The target is the acyl carrier protein from Dialister.

Target sequence: MQDKIADLLKDINGKDRISDFNMDLFENDMLDSLGIAQLVAALEENFNIEIDPEDILPENFSTINEISALVRKYMA

Starting antibody Fv, with the heavy (H:) and light (L:) chains each numbered sequentially: VH: QVQLQESGPGLVKPSQTLSLTCTVSGGSLDSFLEFWSWIRQPPGKGLEWIGVIYFRGKTDYSPSLKSRVSISWDTSKNQFSLKLSSVTPADTAVYYCARSDIKLGPPAFDYWGQGTMVTVSS VL: QSALTQPPSVSGTPGQSVTISCAGANNDVGNYNFLSWYQQLPGTAPKLMIYKVNKRASGIPDRFSGSKSGNTASLTISGLQAEDEADYYCASLVSDDVVVFGTGTKLTVL

All structures here are computed, so every effect on binding is a prediction and not a measurement.

## Mutant 1

H:p.Phe32Ser is predicted to diminish binding relative to the starting design, which remains the reference. In CDR-H1, H:Phe32 lies against target Phe26, Ile36, Ile56, Leu57 and Pro58, whereas serine makes no lasting contact. H:Leu33 picks up target Ile36 and Pro58, but a small polar residue probably leaves this hydrophobic patch poorly covered.

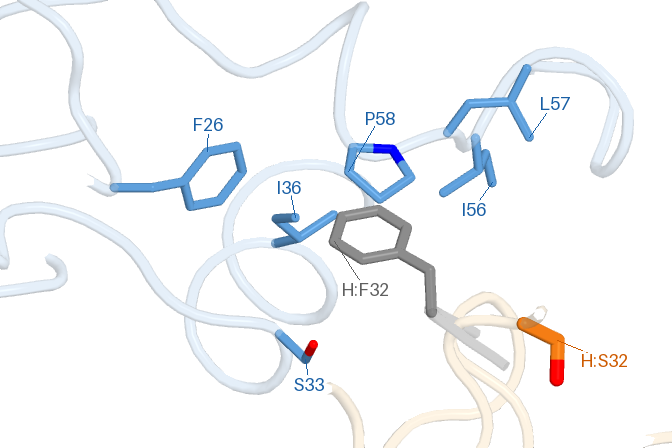
H:p.Phe32Ser near target Phe26, Ile36 and Pro58, with the old side chain gray, the new one orange and target residues blue. Each close-up shows one of several predicted models, with close polar atoms joined by dashes; the description keeps to bonds found in a majority of the models.

## Mutant 2

L:p.Asp96Arg, in CDR-L3, is predicted to boost binding and becomes the reference. Aspartate has no stable contact. Arginine rests against target Ile12 and Asn13 and hydrogen-bonds to the Ile12 backbone, while its own backbone bonds to target Gln38. The benefit may come from that backbone bond or from removing a negative charge facing an acidic protein.

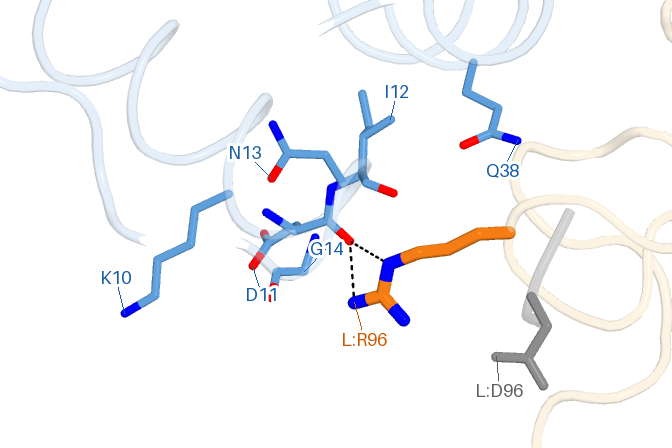
L:p.Asp96Arg near target Ile12, Asn13 and Gln38, with the old binder overlaid on the new pose.

## Mutant 3

Predicted binding is essentially unchanged by H:p.Tyr54His, so the reference stands. Histidine keeps this CDR-H2 position against target Asp32, Ser33 and Leu34 but loses tyrosine's hydrogen bond to Asp32. That bond appears dispensable when a ring still covers the site.

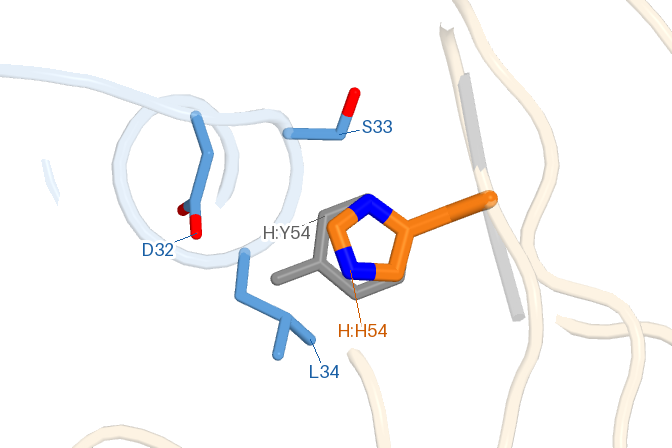
H:p.Tyr54His beside target Asp32, Ser33 and Leu34.

## Mutant 4

H:p.Pro106Ile is predicted to diminish binding and is not kept. The CDR-H3 proline touches target Leu34 and Ala37, while isoleucine retains only Leu34. Proline's compact ring may fit this helix surface better, or its rigidity may hold the loop in shape.

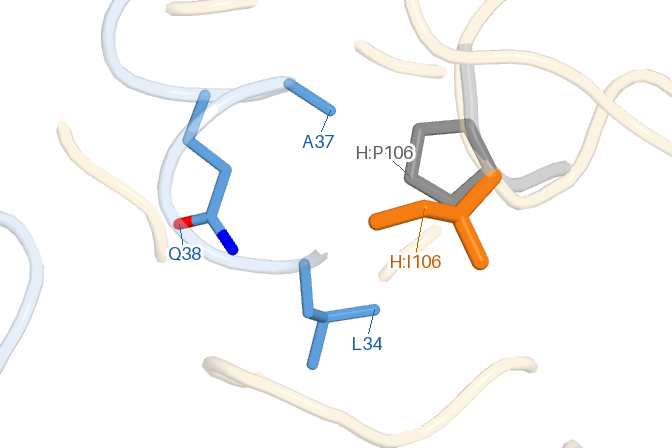
H:p.Pro106Ile beside target Leu34 and Ala37.

## Mutant 5

With L:p.Arg96Ala, predicted binding stays about level, and the reference retains arginine. Alanine gives up the contacts with target Ile12 and Asn13 but preserves the backbone hydrogen bond to target Gln38. The earlier gain therefore seems to owe more to replacing aspartate than to arginine's side chain.

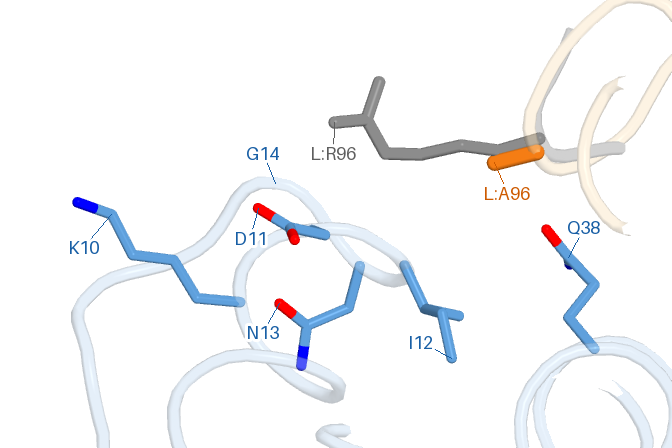
L:p.Arg96Ala near target Ile12, Asn13 and Gln38.

## Mutant 6

L:p.Phe34Pro, in CDR-L1, is predicted to diminish binding and is dropped. Phenylalanine covers target Ala37, Gln38 and Ala41, none of which proline holds, and neighboring L:Tyr32 loses target Ile12 and Gln38. The small alanines likely leave a surface that suits a broad ring.

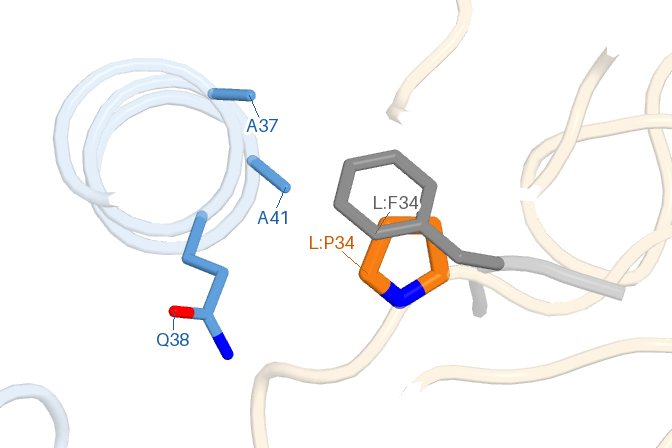
L:p.Phe34Pro facing target Ala37, Gln38 and Ala41.

## Mutant 7

The change H:p.Phe35Asn is predicted to diminish binding, leaving the reference in place. This CDR-H1 ring sits on target Ser33, Leu34 and Ala37. Asparagine offers only a hydrogen bond to Ser33, and L:Leu93 and L:Arg96 lose hold of target Gln38. The polar bond apparently cannot replace the ring's coverage.

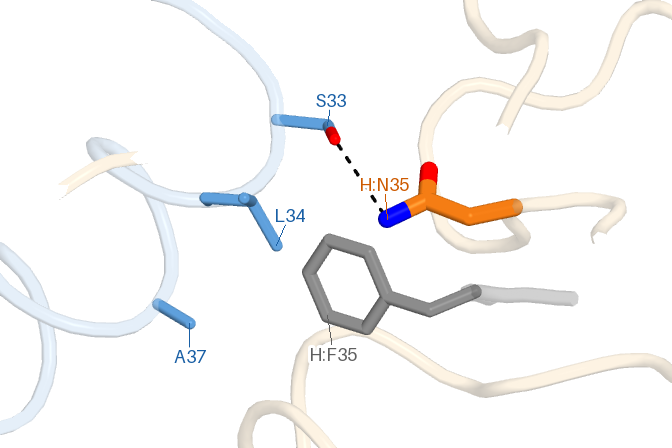
H:p.Phe35Asn beside target Ser33, Leu34 and Ala37.

## Mutant 8

L:p.Tyr32Ser is predicted to leave binding much the same and is not adopted. The CDR-L1 tyrosine leans on target Ile12 and Gln38, while serine has no persistent contact. Those tyrosine contacts thus seem to contribute little.

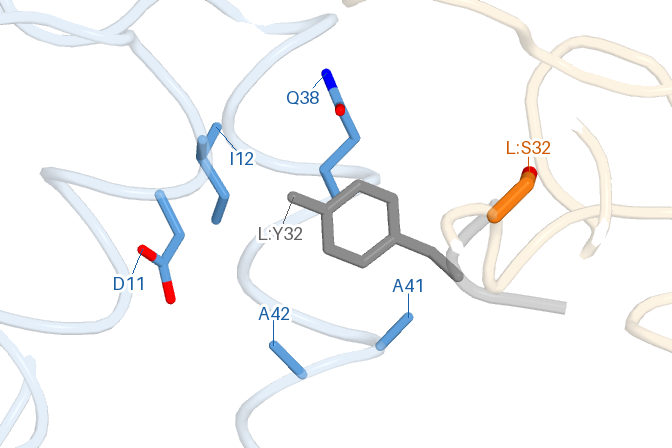
L:p.Tyr32Ser near target Ile12 and Gln38.

## Mutant 9

H:p.Phe32Ile is predicted to boost binding greatly, and it joins L:p.Asp96Arg in the new reference. Isoleucine keeps target Ile36 and Pro58 but relinquishes target Phe26, Ile56 and Leu57, so the contacts alone do not explain the gain. Given the serine result, the site probably needs a hydrophobic residue and accommodates a compact, branched one better than a ring.

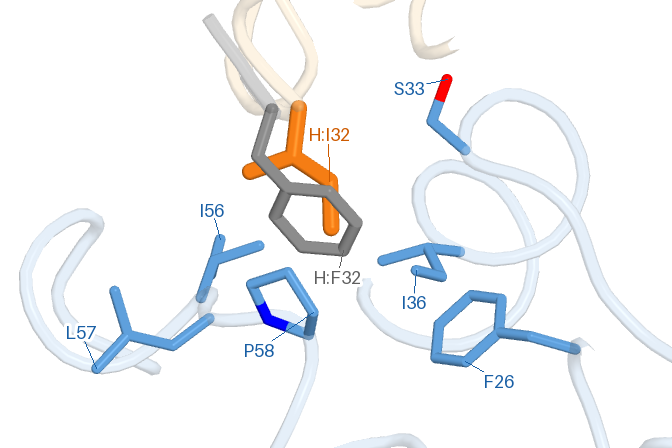
H:p.Phe32Ile near target Phe26, Ile36, Ile56, Leu57 and Pro58.

## Mutant 10

L:p.Leu93Met is predicted to diminish binding relative to this new reference and is discarded. Leucine in CDR-L3 sits against target Gln38, whereas methionine only grazes target Leu34 and Gln38. Both are hydrophobic, which suggests that shape matters here.

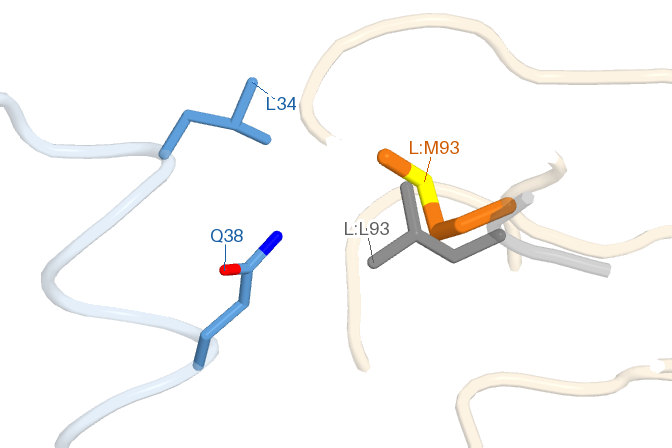
L:p.Leu93Met beside target Leu34 and Gln38.

## Mutant 11

H:p.Phe55Ala is predicted to diminish binding sharply, so phenylalanine stays. In the reference, this CDR-H2 ring rests on target Pro58. Alanine merely brushes target Ser33, and L:Tyr32 loses target Ile12. Aromatic rings pair well with proline, and this one may help H:Ile32 enclose the hydrophobic patch.

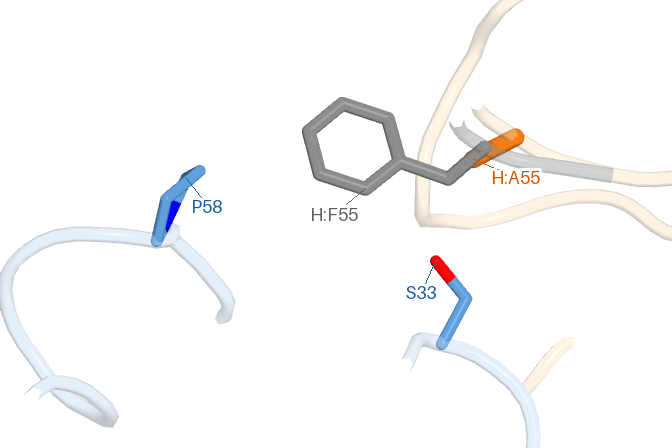
H:p.Phe55Ala near target Ser33 and Pro58.

## Mutant 12

H:p.Phe35Ile is predicted to diminish binding and is set aside. Isoleucine keeps target Leu34 but loses Ser33 and Ala37. H:Ile32 and H:Leu33 gain contacts, while H:Phe55 leaves target Pro58, H:Ile102 leaves target Ile56, and H:Tyr54 loses its bond to target Asp32. Together with the asparagine result, this suggests that the ring's breadth matters beyond its hydrophobicity.

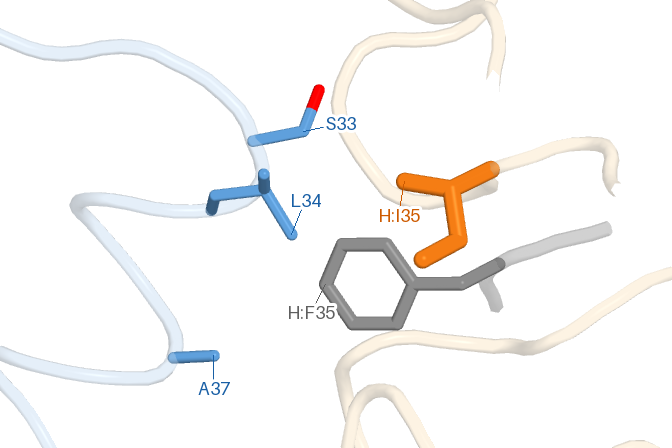
H:p.Phe35Ile beside target Ser33, Leu34 and Ala37.

## Mutant 13

L:p.Phe34Asp is predicted to diminish binding severely, and the reference holds. Like proline, aspartate fails to engage target Ala37, Gln38 and Ala41, and L:Tyr32 loses target Ile12 and Ala42. Placing a negative charge by a largely nonpolar surface may compound the loss of the ring.

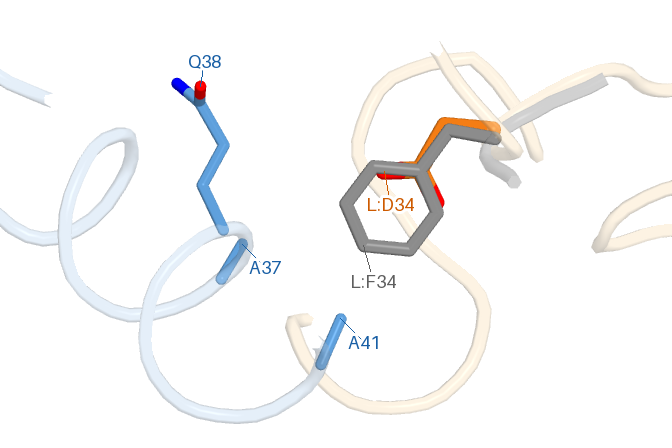
L:p.Phe34Asp facing target Ala37, Gln38 and Ala41.

## Mutant 14

Although conservative, L:p.Leu93Ile is predicted to diminish binding markedly and is not retained. Leucine's contact with target Gln38 disappears and nothing replaces it. That loss hardly explains the size of the effect, but isoleucine branches nearer the backbone and may sit poorly in the loop.

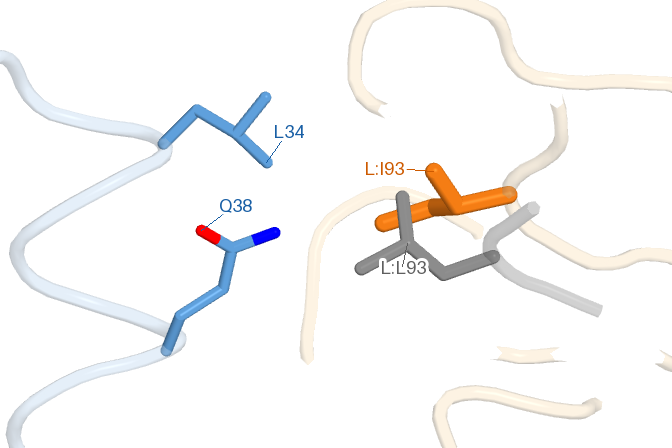
L:p.Leu93Ile near target Leu34 and Gln38.

## Mutant 15

L:p.Asp97Trp, in CDR-L3, is predicted to diminish binding substantially and is not carried forward. Tryptophan settles against target Leu34, which aspartate only skims. However, adjacent L:Arg96 loses target Ile12, Asn13 and its backbone bond to Gln38, suggesting that the bulky ring displaces the loop.

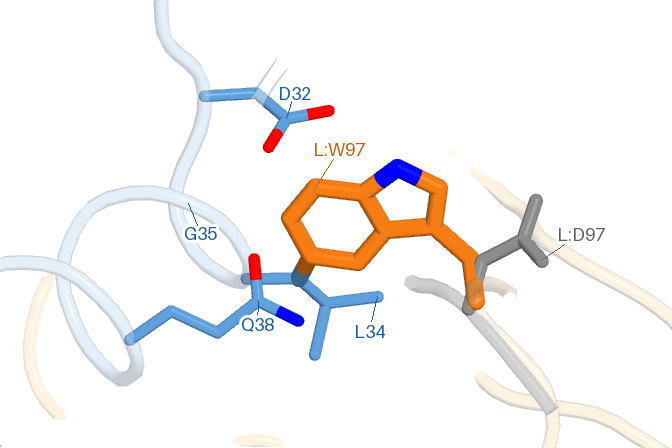
L:p.Asp97Trp near target Leu34 and Gln38.

## Mutant 16

H:p.Pro106Leu is predicted to diminish binding, and proline remains. As with isoleucine, the contact with target Leu34 survives and that with target Ala37 is lost. H:Tyr54 also stops resting against target Asp32. A larger aliphatic side chain again seems unable to reproduce proline's fit or rigidity.

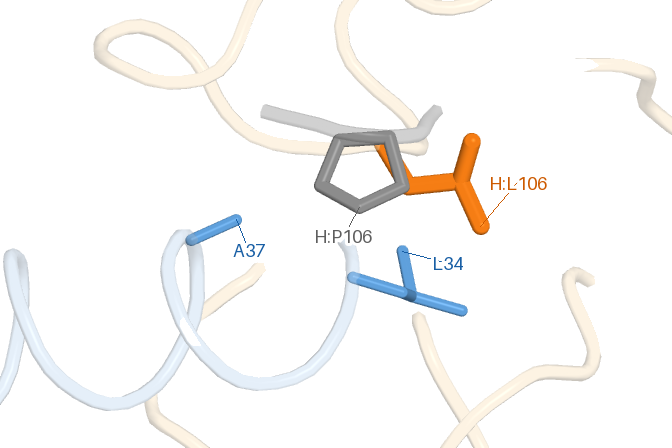
H:p.Pro106Leu beside target Leu34 and Ala37.

## Final design and target preferences

The best design is mutant 9, H:p.Phe32Ile + L:p.Asp96Arg. It is predicted to boost binding greatly over the start, and its interface is modeled with confidence.

Final sequence: VH: QVQLQESGPGLVKPSQTLSLTCTVSGGSLDSILEFWSWIRQPPGKGLEWIGVIYFRGKTDYSPSLKSRVSISWDTSKNQFSLKLSSVTPADTAVYYCARSDIKLGPPAFDYWGQGTMVTVSS VL: QSALTQPPSVSGTPGQSVTISCAGANNDVGNYNFLSWYQQLPGTAPKLMIYKVNKRASGIPDRFSGSKSGNTASLTISGLQAEDEADYYCASLVSRDVVVFGTGTKLTVL

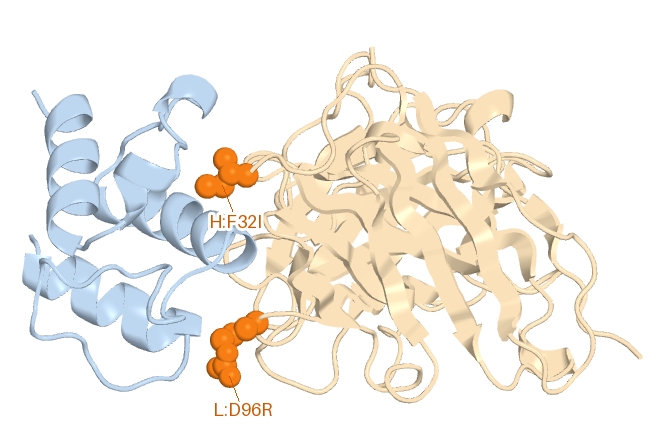
The final complex, with the target pale blue, the binder pale orange and the side chains changed by H:p.Phe32Ile + L:p.Asp96Arg as orange spheres.

The predictions favor close-fitting nonpolar coverage of two target surfaces. On the helix from target Ser33 to Ala41, they favor aromatic rings at H:Phe35 and L:Phe34, the compact H:Pro106, and L:Leu93 against target Gln38. Around target Ile36 and Pro58, they favor the branched H:Ile32 alongside the aromatic H:Phe55.

At the edges, arginine or alanine is preferred to aspartate at L:96, each with a backbone bond to target Gln38, while H:Tyr54 tolerates histidine and L:Tyr32 tolerates serine. The model also shows salt bridges from H:Lys58 to target Asp32 and from H:Lys103 to target Glu44, and places H:Ile102 on target Ile36, Ala37 and Ile56, although no mutant tests these positions.

The predictions disfavor small or polar replacements on the nonpolar surfaces, aspartate at L:34, tryptophan at L:97, and even the hydrophobic substitutions tried at H:35, H:106 and L:93. Side-chain fit appears to matter more than the number of contacts made.